The binder, an antibody Fv, covers a patch of β-strands, a nearby loop and the C-terminal tail of its target, an ACT domain-containing protein from Planctomycetota. All structures and outcomes here are predictions, with no affinity measurements behind them.

Target sequence: MDKVGVSFRSTLSAEEVRTQFINPLRAILRTTKAGIYSNHLRQVDPHAEATEHLLVFEVRDFKEGLRLLRTELEKVGLPEGLALHNLNPSQPGY

Starting design: VH: EVKLVESGGGLVKPGGSLKLSCAASGFDQSEFIMSWVRQTADKRLEWVASINYEGDEHYSGSVKGRFTISRDIARNILYLQMSSLRSEDTAMYYCARNRFPPAAFAYWGQGTLVTVSA VL: DVVVTQTPLSLPVSLGDQASISCRSSQSLLSNDGNTYLEWYLQKPGQSPKLLIYKVSNRASGVPDRFSGSGSGTDFTLKISRVEAEDLGVYYCFQFTKWPLTFGGGTKLEIK

Predicted complex (target, then binder):
């Protein structure tokens, strides 16, 4: 399975991130049997209001996984600073 | 506050060994990518090695097989074990932490100097 | 290995001038995730390097808006709209789209 990341900035609580983003993204991957949700990393900067979030998913097909996640994010609303990432070890920075 | 403090630099002869330390505070380094970056006297920067939160290690070709990146999670210390040192390894060695997701070296220490000379 | 080439090597300017630094890579820095992992660092005299720009054009926290990054593929530019005395030092571009991670050779910004 390939690792894919969804990153964004938000002032939402961990619970709100779970209900507004994690649950719908997990659901679309489960329903389509395209992958699973595996992790949530947070980076708090004491000099900034917003938290950086990274949601980690493991998908059967990299391109299809990115497409499904992007499509679902367009439905639930795009958070500030949204980016999707290749998190496999062959991509530096992960 | 994120803080990185390198130590362990010094003068060593070619073929010798040295172990560098980077004491981290303000974060748990097991949750980040930690790296060593070096700067030679001509001011060129060179990435040396990185270790991610899953323990995957990567090395530049110039140090692969001679240097080992490692860490002590309990003490929050990053290490660089250097062996078979050469004159071209002379540099200021910096410890750096990523900022996820987009930045490789968002935080840097002050550096520790390694001099390899006969 | 991806080779990253900076020009110029030295850039003397007067305070208030615009400065422009070029970074060219030997391979496209576009990742298969659609991101371009190209960064700019400034090392002021006597200091450690400091992140200025990430993902081509995004300013790091606390970086003044007179700094801007642009480019795509293999050609990238850092611009400083009005150089101040605090901007002098050595600028490095850096890529982490591909292993091994590689820096440009540096551009020394000097005030005349």
């Amino acid at each position: 399975m390939d690792k894919v990341g969804v990153s964004f900035r938000s002032t939402l609580s961990a619970e709100e991130v779970r209900t507004q983003f994690i649950n719908p993204l997990r659901a679309i991957l489960r329903t389509t049997k395209a992958g699973i949700y595996s992790n949530h990393l947070r980076q708090v900067d004491p000099h900034a209001e917003a938290t950086e979030h990274l949601l980690v998913f493991e998908v059967r097909d990299f391109k299809e996984g990115l497409r499904l996640l992007r499509t679902e994010l367009e439905k639930v609303g795009l958070p500030e600073g949204l980016a999707l990432h290749n998190l496999n070890p062959s991509q530096p920075g992960y | 506050e994120v803080k990185l403090v390198e130590s362990g630099g010094g003068l060593v002869k070619p073929g010798g060994s040295l172990k560098l330390s980077c004491a981290a505070s303000g974060f748990d380094q097991s949750e980040f990518i930690m790296s060593w970056v070096r700067q030679t006297a001509d001011k060129r920067l060179e990435w040396v090695a990185s270790i991610n939160y899953e323990g995957d290690e990567h090395y530049s070709g110039s140090v692969k097989g001679r240097f080992t990146i490692s860490r002590d999670i309990a003490r929050n210390i990053l290490y660089l074990q250097m062996s078979s040192l050469r004159s071209e390894d002379t540099a200021m060695y910096y410890c750096a932490r990523n900022r996820f997701p987009p930045a490789a070296f968002a935080y840097w220490g002050q550096g520790t100097l390694v001099t390899v000379s006969a | 290995d991806v080779v990253v080439t900076q020009t110029p090597l030295s850039l003397p300017v007067s305070l208030g001038d615009q400065a422009s630094i070029s970074c060219r890579s030997s391979q496209s820095l576009l990742s298969n995730d659609g991101n371009t992992y190209l960064e700019w660092y400034l090392q002021k005299p006597g200091q450690s390097p400091k992140l200025l720009i990430y993902k081509v054009s995004n300013r790091a926290s606390g970086v003044p808006d007179r700094f801007s990054g642009s480019g795509s593929g293999t050609d990238f530019t850092l611009k400083i709209s009005r150089v101040e005395a605090e901007d002098l030092g050595v600028y490095y571009c850096f890529q982490f789209t591909k292993w091994p991670l590689t820096f440009g050779g540096g551009t020394k910004l000097e005030i005349k």

Numbering runs sequentially along each chain rather than by an antibody scheme. Binder residues are marked VH or VL, and all others belong to the target.

At the start, VH lies against target Leu41, Gln43, Leu54 and Tyr94, with salt bridges to Lys3 and Glu52. VL follows the target from Leu84 to Gly93. A script chooses the replacements, and each candidate is built on and compared with the current lead, initially the starting design.

## Candidate 1: VL position 101

With VL Leu101Asp, the modelled interface deteriorates. The leucine, in CDR-L3, rests against target Pro92, which the aspartate hardly reaches. A proline ring offers a nonpolar surface and no hydrogen-bond donor, so a short carboxylate is probably a poor partner. The leucine stays.

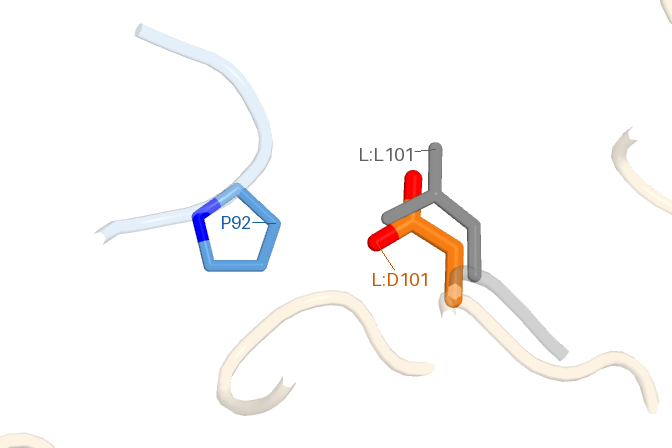
VL Leu101Asp is shown beside target Pro92, with the old side chain gray, the new one orange and target residues blue, as in all the close-ups. Throughout, dashed lines are the polar contacts of just the one model drawn; the description keeps to bonds found in a majority of the models.

## Candidate 2: VL position 37

VL Tyr37Phe ranks lower. The CDR-L1 tyrosine hydrogen-bonds to target His85 and lies against Gln91, whereas phenylalanine contacts Tyr94 instead. The bond from VL Asn35 to His85 also goes, as do those from the backbones of VL Phe96 and VL Thr97 to Gln91. The hydroxyl may help organize this polar region, and the tyrosine is kept.

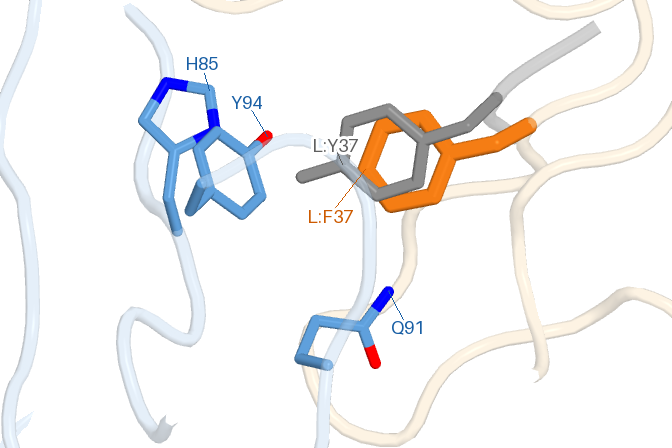
VL Tyr37Phe is shown with target His85, Gln91 and Tyr94.

## Candidate 3: VL position 98

VL Lys98Ala leaves the ranking essentially unchanged. In this CDR-L3 position, both residues only graze target Pro92, so the long, charged side chain seems to contribute little directly. The bond from VL Tyr37 to His85 disappears without evident cost. The starting design remains the current lead.

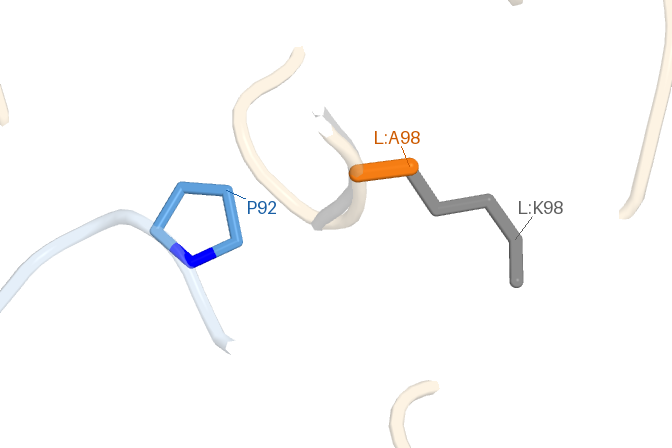
VL Lys98Ala is shown near target Pro92.

## Candidate 4: VH position 102

The modelled interface improves with VH Pro102Arg. The CDR-H3 proline has no consistent target contact, but arginine reaches Arg9 and Glu52 and forms a salt bridge with the latter. The added reach and charge pairing plausibly outweigh both the nearby positive charge of Arg9 and a lost bond from VL Asn35 to His85. This candidate becomes the current lead.

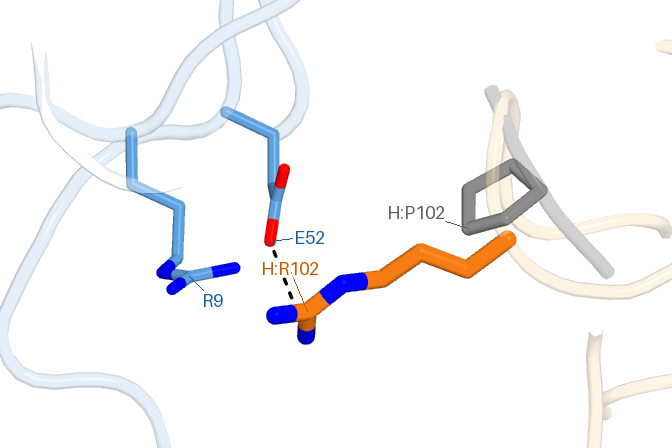
VH Pro102Arg is shown with target Arg9 and Glu52.

## Candidate 5: VL position 99

Next comes VL Trp99Tyr, which ranks lower. The CDR-L3 tryptophan hydrogen-bonds to the backbone of target Pro89 and covers Ser90 and Pro92. Tyrosine lies against Gln91 and Pro92 but lacks that bond, suggesting that the indole combines a broad face with a well-placed donor. Contacts also shift in CDR-H3, where VH Pro101 leaves Ser7 and His85. The tryptophan is retained.

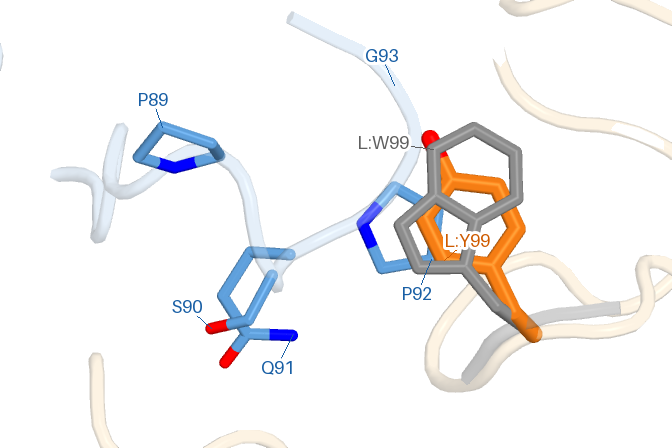
VL Trp99Tyr is shown along the target tail from Pro89 to Gly93.

## Candidate 6: VL position 96

VL Phe96Asn ranks higher. The CDR-L3 phenylalanine sits against target Pro92 and Gly93, while asparagine merely brushes Pro92. Elsewhere, VH Glu31 gains a hydrogen bond to Gln43, and VH Phe100 gains contact with Arg42 and Glu52 while losing its backbone bond to Gln43. VH Arg99 gives up salt bridges to Asp45 and Glu52.

The local contacts do not explain the gain, though removing the ring may let the loops settle differently. The current lead now carries VH Pro102Arg + VL Phe96Asn.

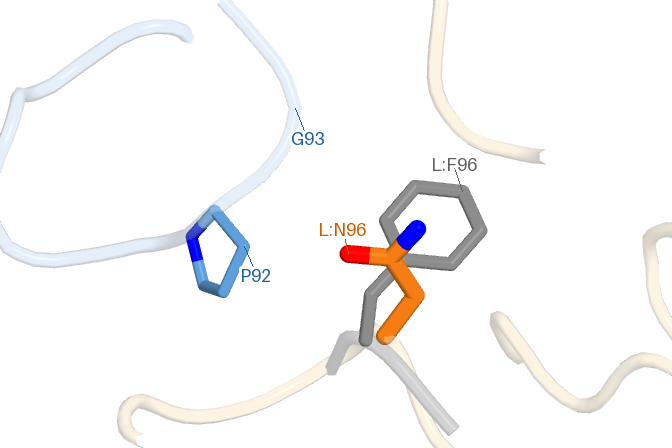
VL Phe96Asn is shown with target Pro92 and Gly93.

## Candidate 7: VH position 53

With VH Tyr53Asp, the modelled interface deteriorates sharply. The CDR-H2 tyrosine lies against target Leu41 and Tyr94, and aspartate holds no lasting contact at all. VH Asn52 also leaves Tyr94, and VH Phe32 leaves Gln43. A small, charged group probably cannot stand in for a ring on this largely nonpolar patch, even with new hydrogen bonds forming elsewhere. The tyrosine stays.

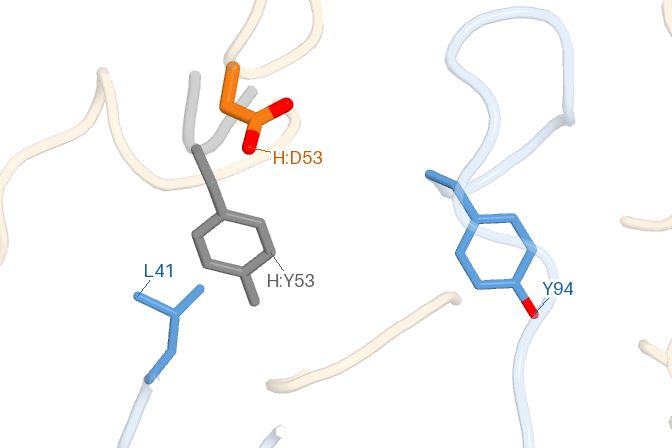
VH Tyr53Asp is shown with target Leu41 and Tyr94.

## Candidate 8: VH position 100 and VL position 37

The pair VH Phe100Tyr + VL Tyr37Phe ranks far lower. VH Phe100, in CDR-H3, spans target Leu41, Arg42, Gln43, Glu52 and His53. Tyrosine keeps Leu41 and Gln43, adding Leu54 and a backbone bond to Gln43, but loses the rest. At VL 37, faint contact with His85 and Gln91 fades away.

VL Tyr37Phe was unfavorable in an earlier background, but the loss here cannot be divided between the replacements. Neither is kept.

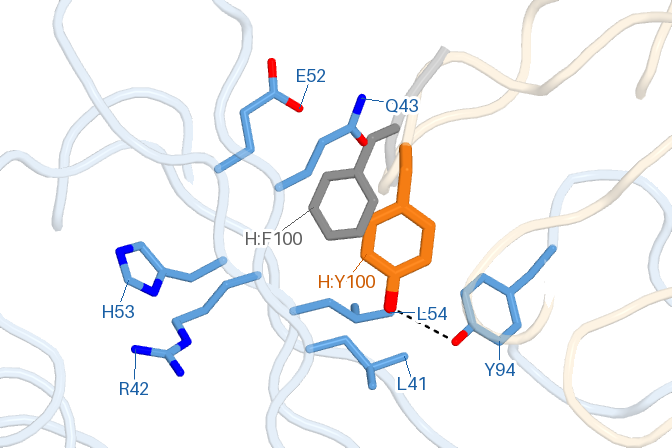
VH Phe100Tyr is shown with target Leu41 to Gln43, Glu52 to Leu54, and Tyr94.

## Candidate 9: VH position 100

On its own, VH Phe100Ile ranks much lower. Isoleucine contacts target Leu41, Gln43 and Leu54 and makes a backbone bond to Gln43, but gives up Arg42, Glu52 and His53. VH Tyr53 also loses Leu41. In this version of the loop, a shorter, branched side chain seems unable to cover the surface the ring does. The current lead is unchanged.

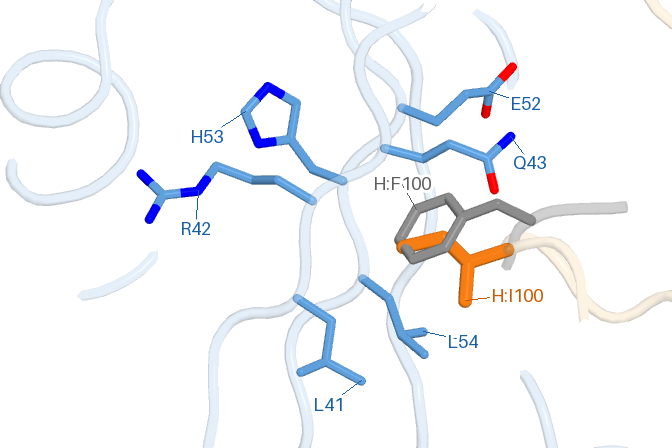
VH Phe100Ile is shown with target Leu41 to Gln43 and Glu52 to Leu54.

## Candidate 10: VL position 37

The modelled interface deteriorates with VL Tyr37Leu. In the current lead the tyrosine only skims target His85 and Gln91, and leucine has no persistent contact. VH Asn52 loses its hold on Tyr94 as well. Since phenylalanine also ranked lower, the tyrosine's length and hydroxyl may support this region even when its direct contacts are faint. It stays.

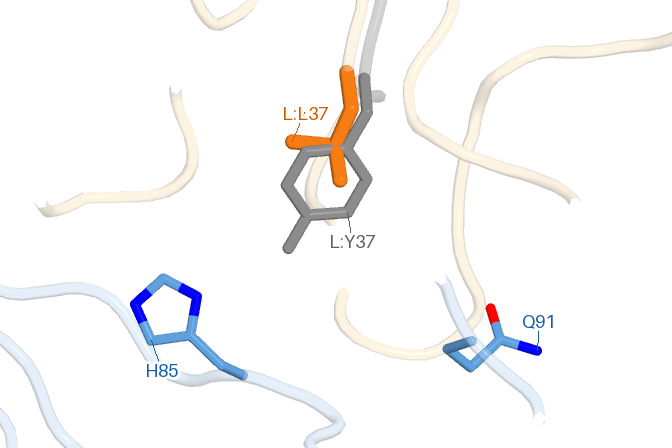
VL Tyr37Leu is shown with target His85 and Gln91.

## Candidate 11: VH position 53

VH Tyr53Trp ranks lower, though the drop is smaller than with aspartate. Tryptophan keeps target Leu41 and Tyr94, reaches Leu54 and adds a hydrogen bond to Tyr94. Meanwhile, bonds from VH Glu31 to Gln43 and from VH Arg102 to His85 disappear. An aromatic ring appears to suit the site, but the larger one may disturb the surrounding fit. Tyrosine is retained.

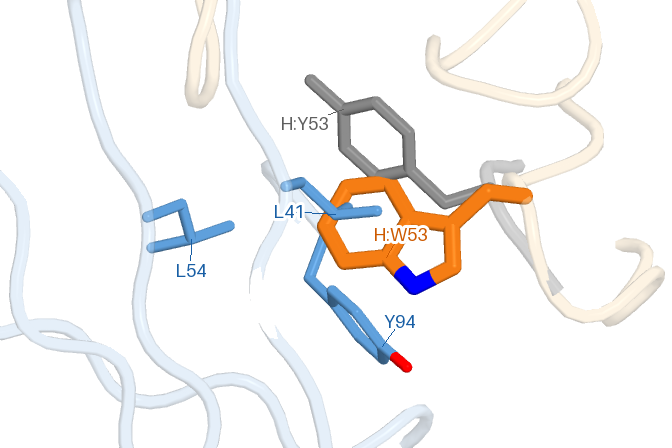
VH Tyr53Trp is shown with target Leu41, Leu54 and Tyr94.

## Candidate 12: VL position 98

For VL Lys98Leu, the modelled interface deteriorates. Like lysine, leucine makes only glancing contact with target Pro92, and VH His58 gains a bond to the Pro89 backbone. These contacts do not account for the decline, particularly as alanine was tolerated earlier. The lysine remains.

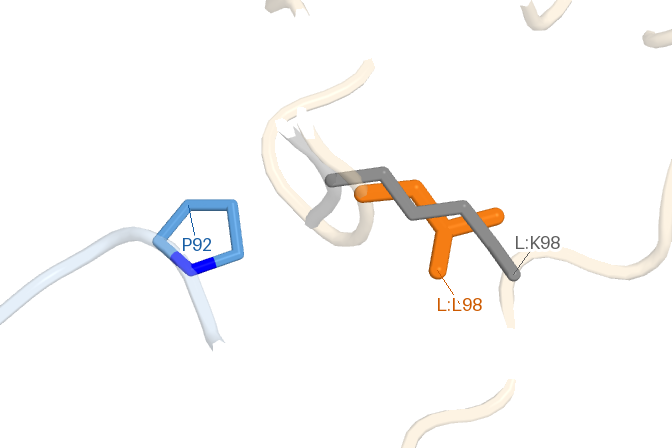
VL Lys98Leu is shown near target Pro92.

## Candidate 13: VH position 100

With VH Phe100Gly, the design ranks far lower. The ring's broad contact across the target strands shrinks to a faint touch on Gln43 and Gly93, and VH Arg102 loses hydrogen bonds to His85 and the Gly93 backbone. Removing the side chain probably leaves a gap and loosens the loop. The current lead stands.

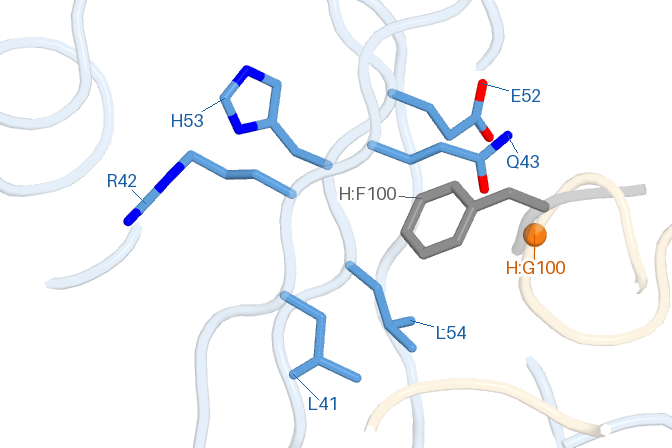
VH Phe100Gly is shown with target Leu41 to Gln43 and Glu52 to Leu54.

## Candidate 14: VH positions 98 and 100

The modelled interface improves with VH Asn98Gly + VH Phe100Ile. In CDR-H3, the asparagine has no regular target contact, and glycine just brushes Gln43. Isoleucine gives up the ring's contacts with Arg42 and His53, keeps Leu41, Gln43 and Glu52, and adds Tyr94 and a backbone bond to Gln43. VH Tyr53 gains a backbone-to-backbone bond with Tyr94, and VH Arg97 bonds to Gln43.

The same isoleucine ranked much lower without the glycine, so glycine may supply the room or flexibility it needs to seat well. Glycine alone is untested. Both replacements enter the current lead.

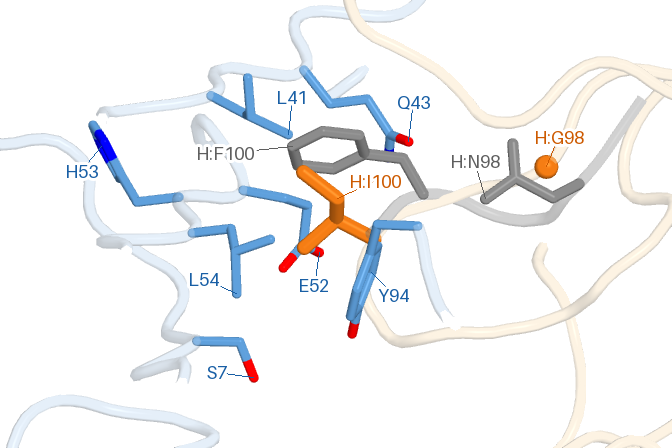
VH Asn98Gly + VH Phe100Ile is shown with target residues including Leu41, Gln43, Glu52 and Tyr94.

## Candidate 15: VH positions 33 and 56

VH Ile33Gln + VH Asp56Ser ranks about level with the current lead. Glutamine in CDR-H1 lies against target Tyr94 as isoleucine does, and serine in CDR-H2 stays at the fringe of Pro89 like aspartate. The preserved contacts fit the neutral result, and neither replacement is carried forward.

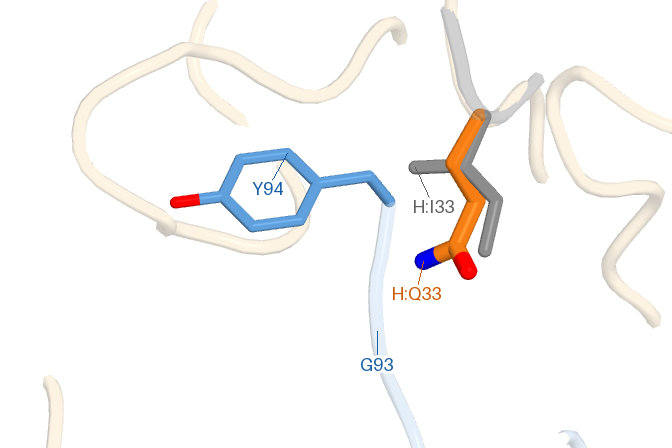
VH Ile33Gln is shown with target Gly93 and Tyr94.

## Candidate 16: VH position 99

VH Arg99Gly ranks lower. Both residues make only slight contact with target Gln43 and Tyr94, but VH Arg97 loses its salt bridge to Asp45, and VH Tyr107 loses its hydrogen bond and packing there. A second glycine beside VH Gly98 may leave CDR-H3 too loose to hold those neighbors in place. The arginine is kept.

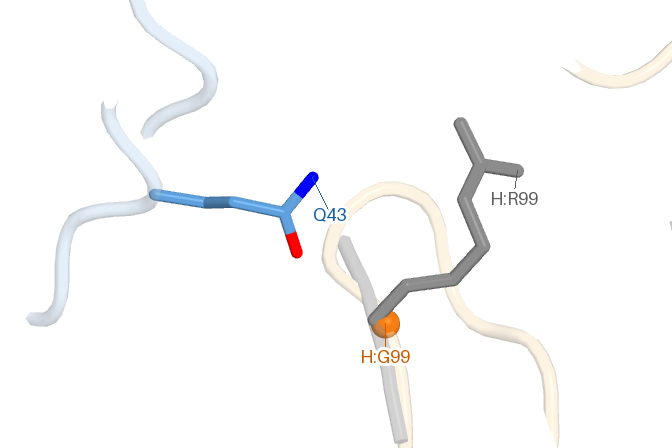
VH Arg99Gly is shown near target Gln43.

## Candidate 17: VH position 33

By itself, VH Ile33Gln leaves the modelled interface about as good as before. Either side chain rests against target Tyr94, so this contact seems to accept a polar residue of similar size. The matching result in candidate 15 suggests that VH Asp56Ser had little effect too. The current lead keeps its isoleucine.

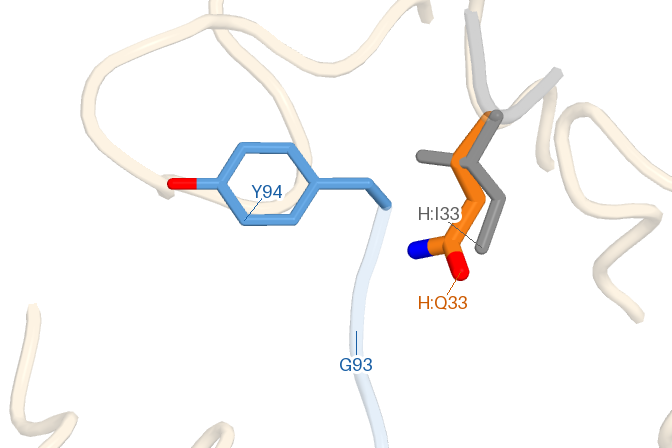
VH Ile33Gln is shown beside target Gly93 and Tyr94.

## The resulting design and what the target wants

The best design is candidate 14, carrying VH Asn98Gly + VH Phe100Ile + VH Pro102Arg + VL Phe96Asn. It ranks far higher than the start, and its interface is predicted with confidence.

Final design: VH: EVKLVESGGGLVKPGGSLKLSCAASGFDQSEFIMSWVRQTADKRLEWVASINYEGDEHYSGSVKGRFTISRDIARNILYLQMSSLRSEDTAMYYCARGRIPRAAFAYWGQGTLVTVSA VL: DVVVTQTPLSLPVSLGDQASISCRSSQSLLSNDGNTYLEWYLQKPGQSPKLLIYKVSNRASGVPDRFSGSGSGTDFTLKISRVEAEDLGVYYCFQNTKWPLTFGGGTKLEIK

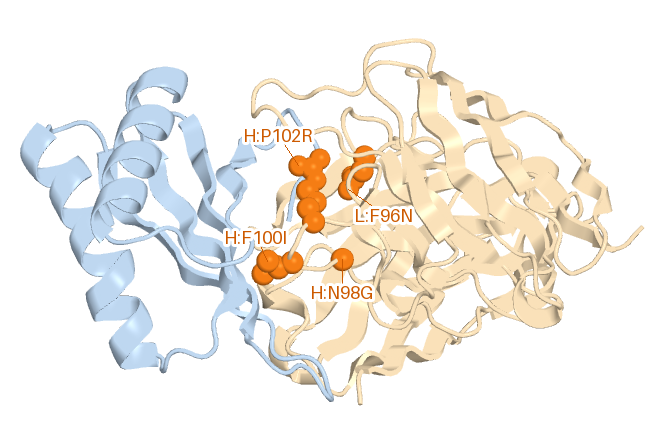
The final complex is shown with the target pale blue, the binder pale orange and side chains that differ from the start as orange spheres.

On the target strands, the predictions favor tyrosine at VH 53, bridging Leu41 and Tyr94, and a hydrophobic side chain at VH 100 that matches its loop: phenylalanine with VH Asn98 or, better, isoleucine with VH Gly98. Polar partners surround this core. VH Glu54 pairs with Lys3, while VH Arg97 and VH Tyr107 hold Asp45, apparently supported by VH Arg99.

Along the tail, they favor VL Trp99 for backbone hydrogen bonds and packing, nonpolar VL Leu101 against Pro92, and asparagine over phenylalanine at VL 96. Arginine is preferred to proline at VH 102, where it finally engages Pro92, Gly93 and Tyr94 rather than Glu52. CDR-L1 supplies hydrogen bonds to Leu84, His85, Asn86 and Gln91, with tyrosine preferred at VL 37.

The predictions disfavor aspartate against the nonpolar patches, tryptophan at VH 53, tyrosine at VL 99, leucine at VL 98 and glycine at VH 99 or 100. They also caution that extra contacts need not raise the ranking, and that a replacement's value can depend on its neighbors.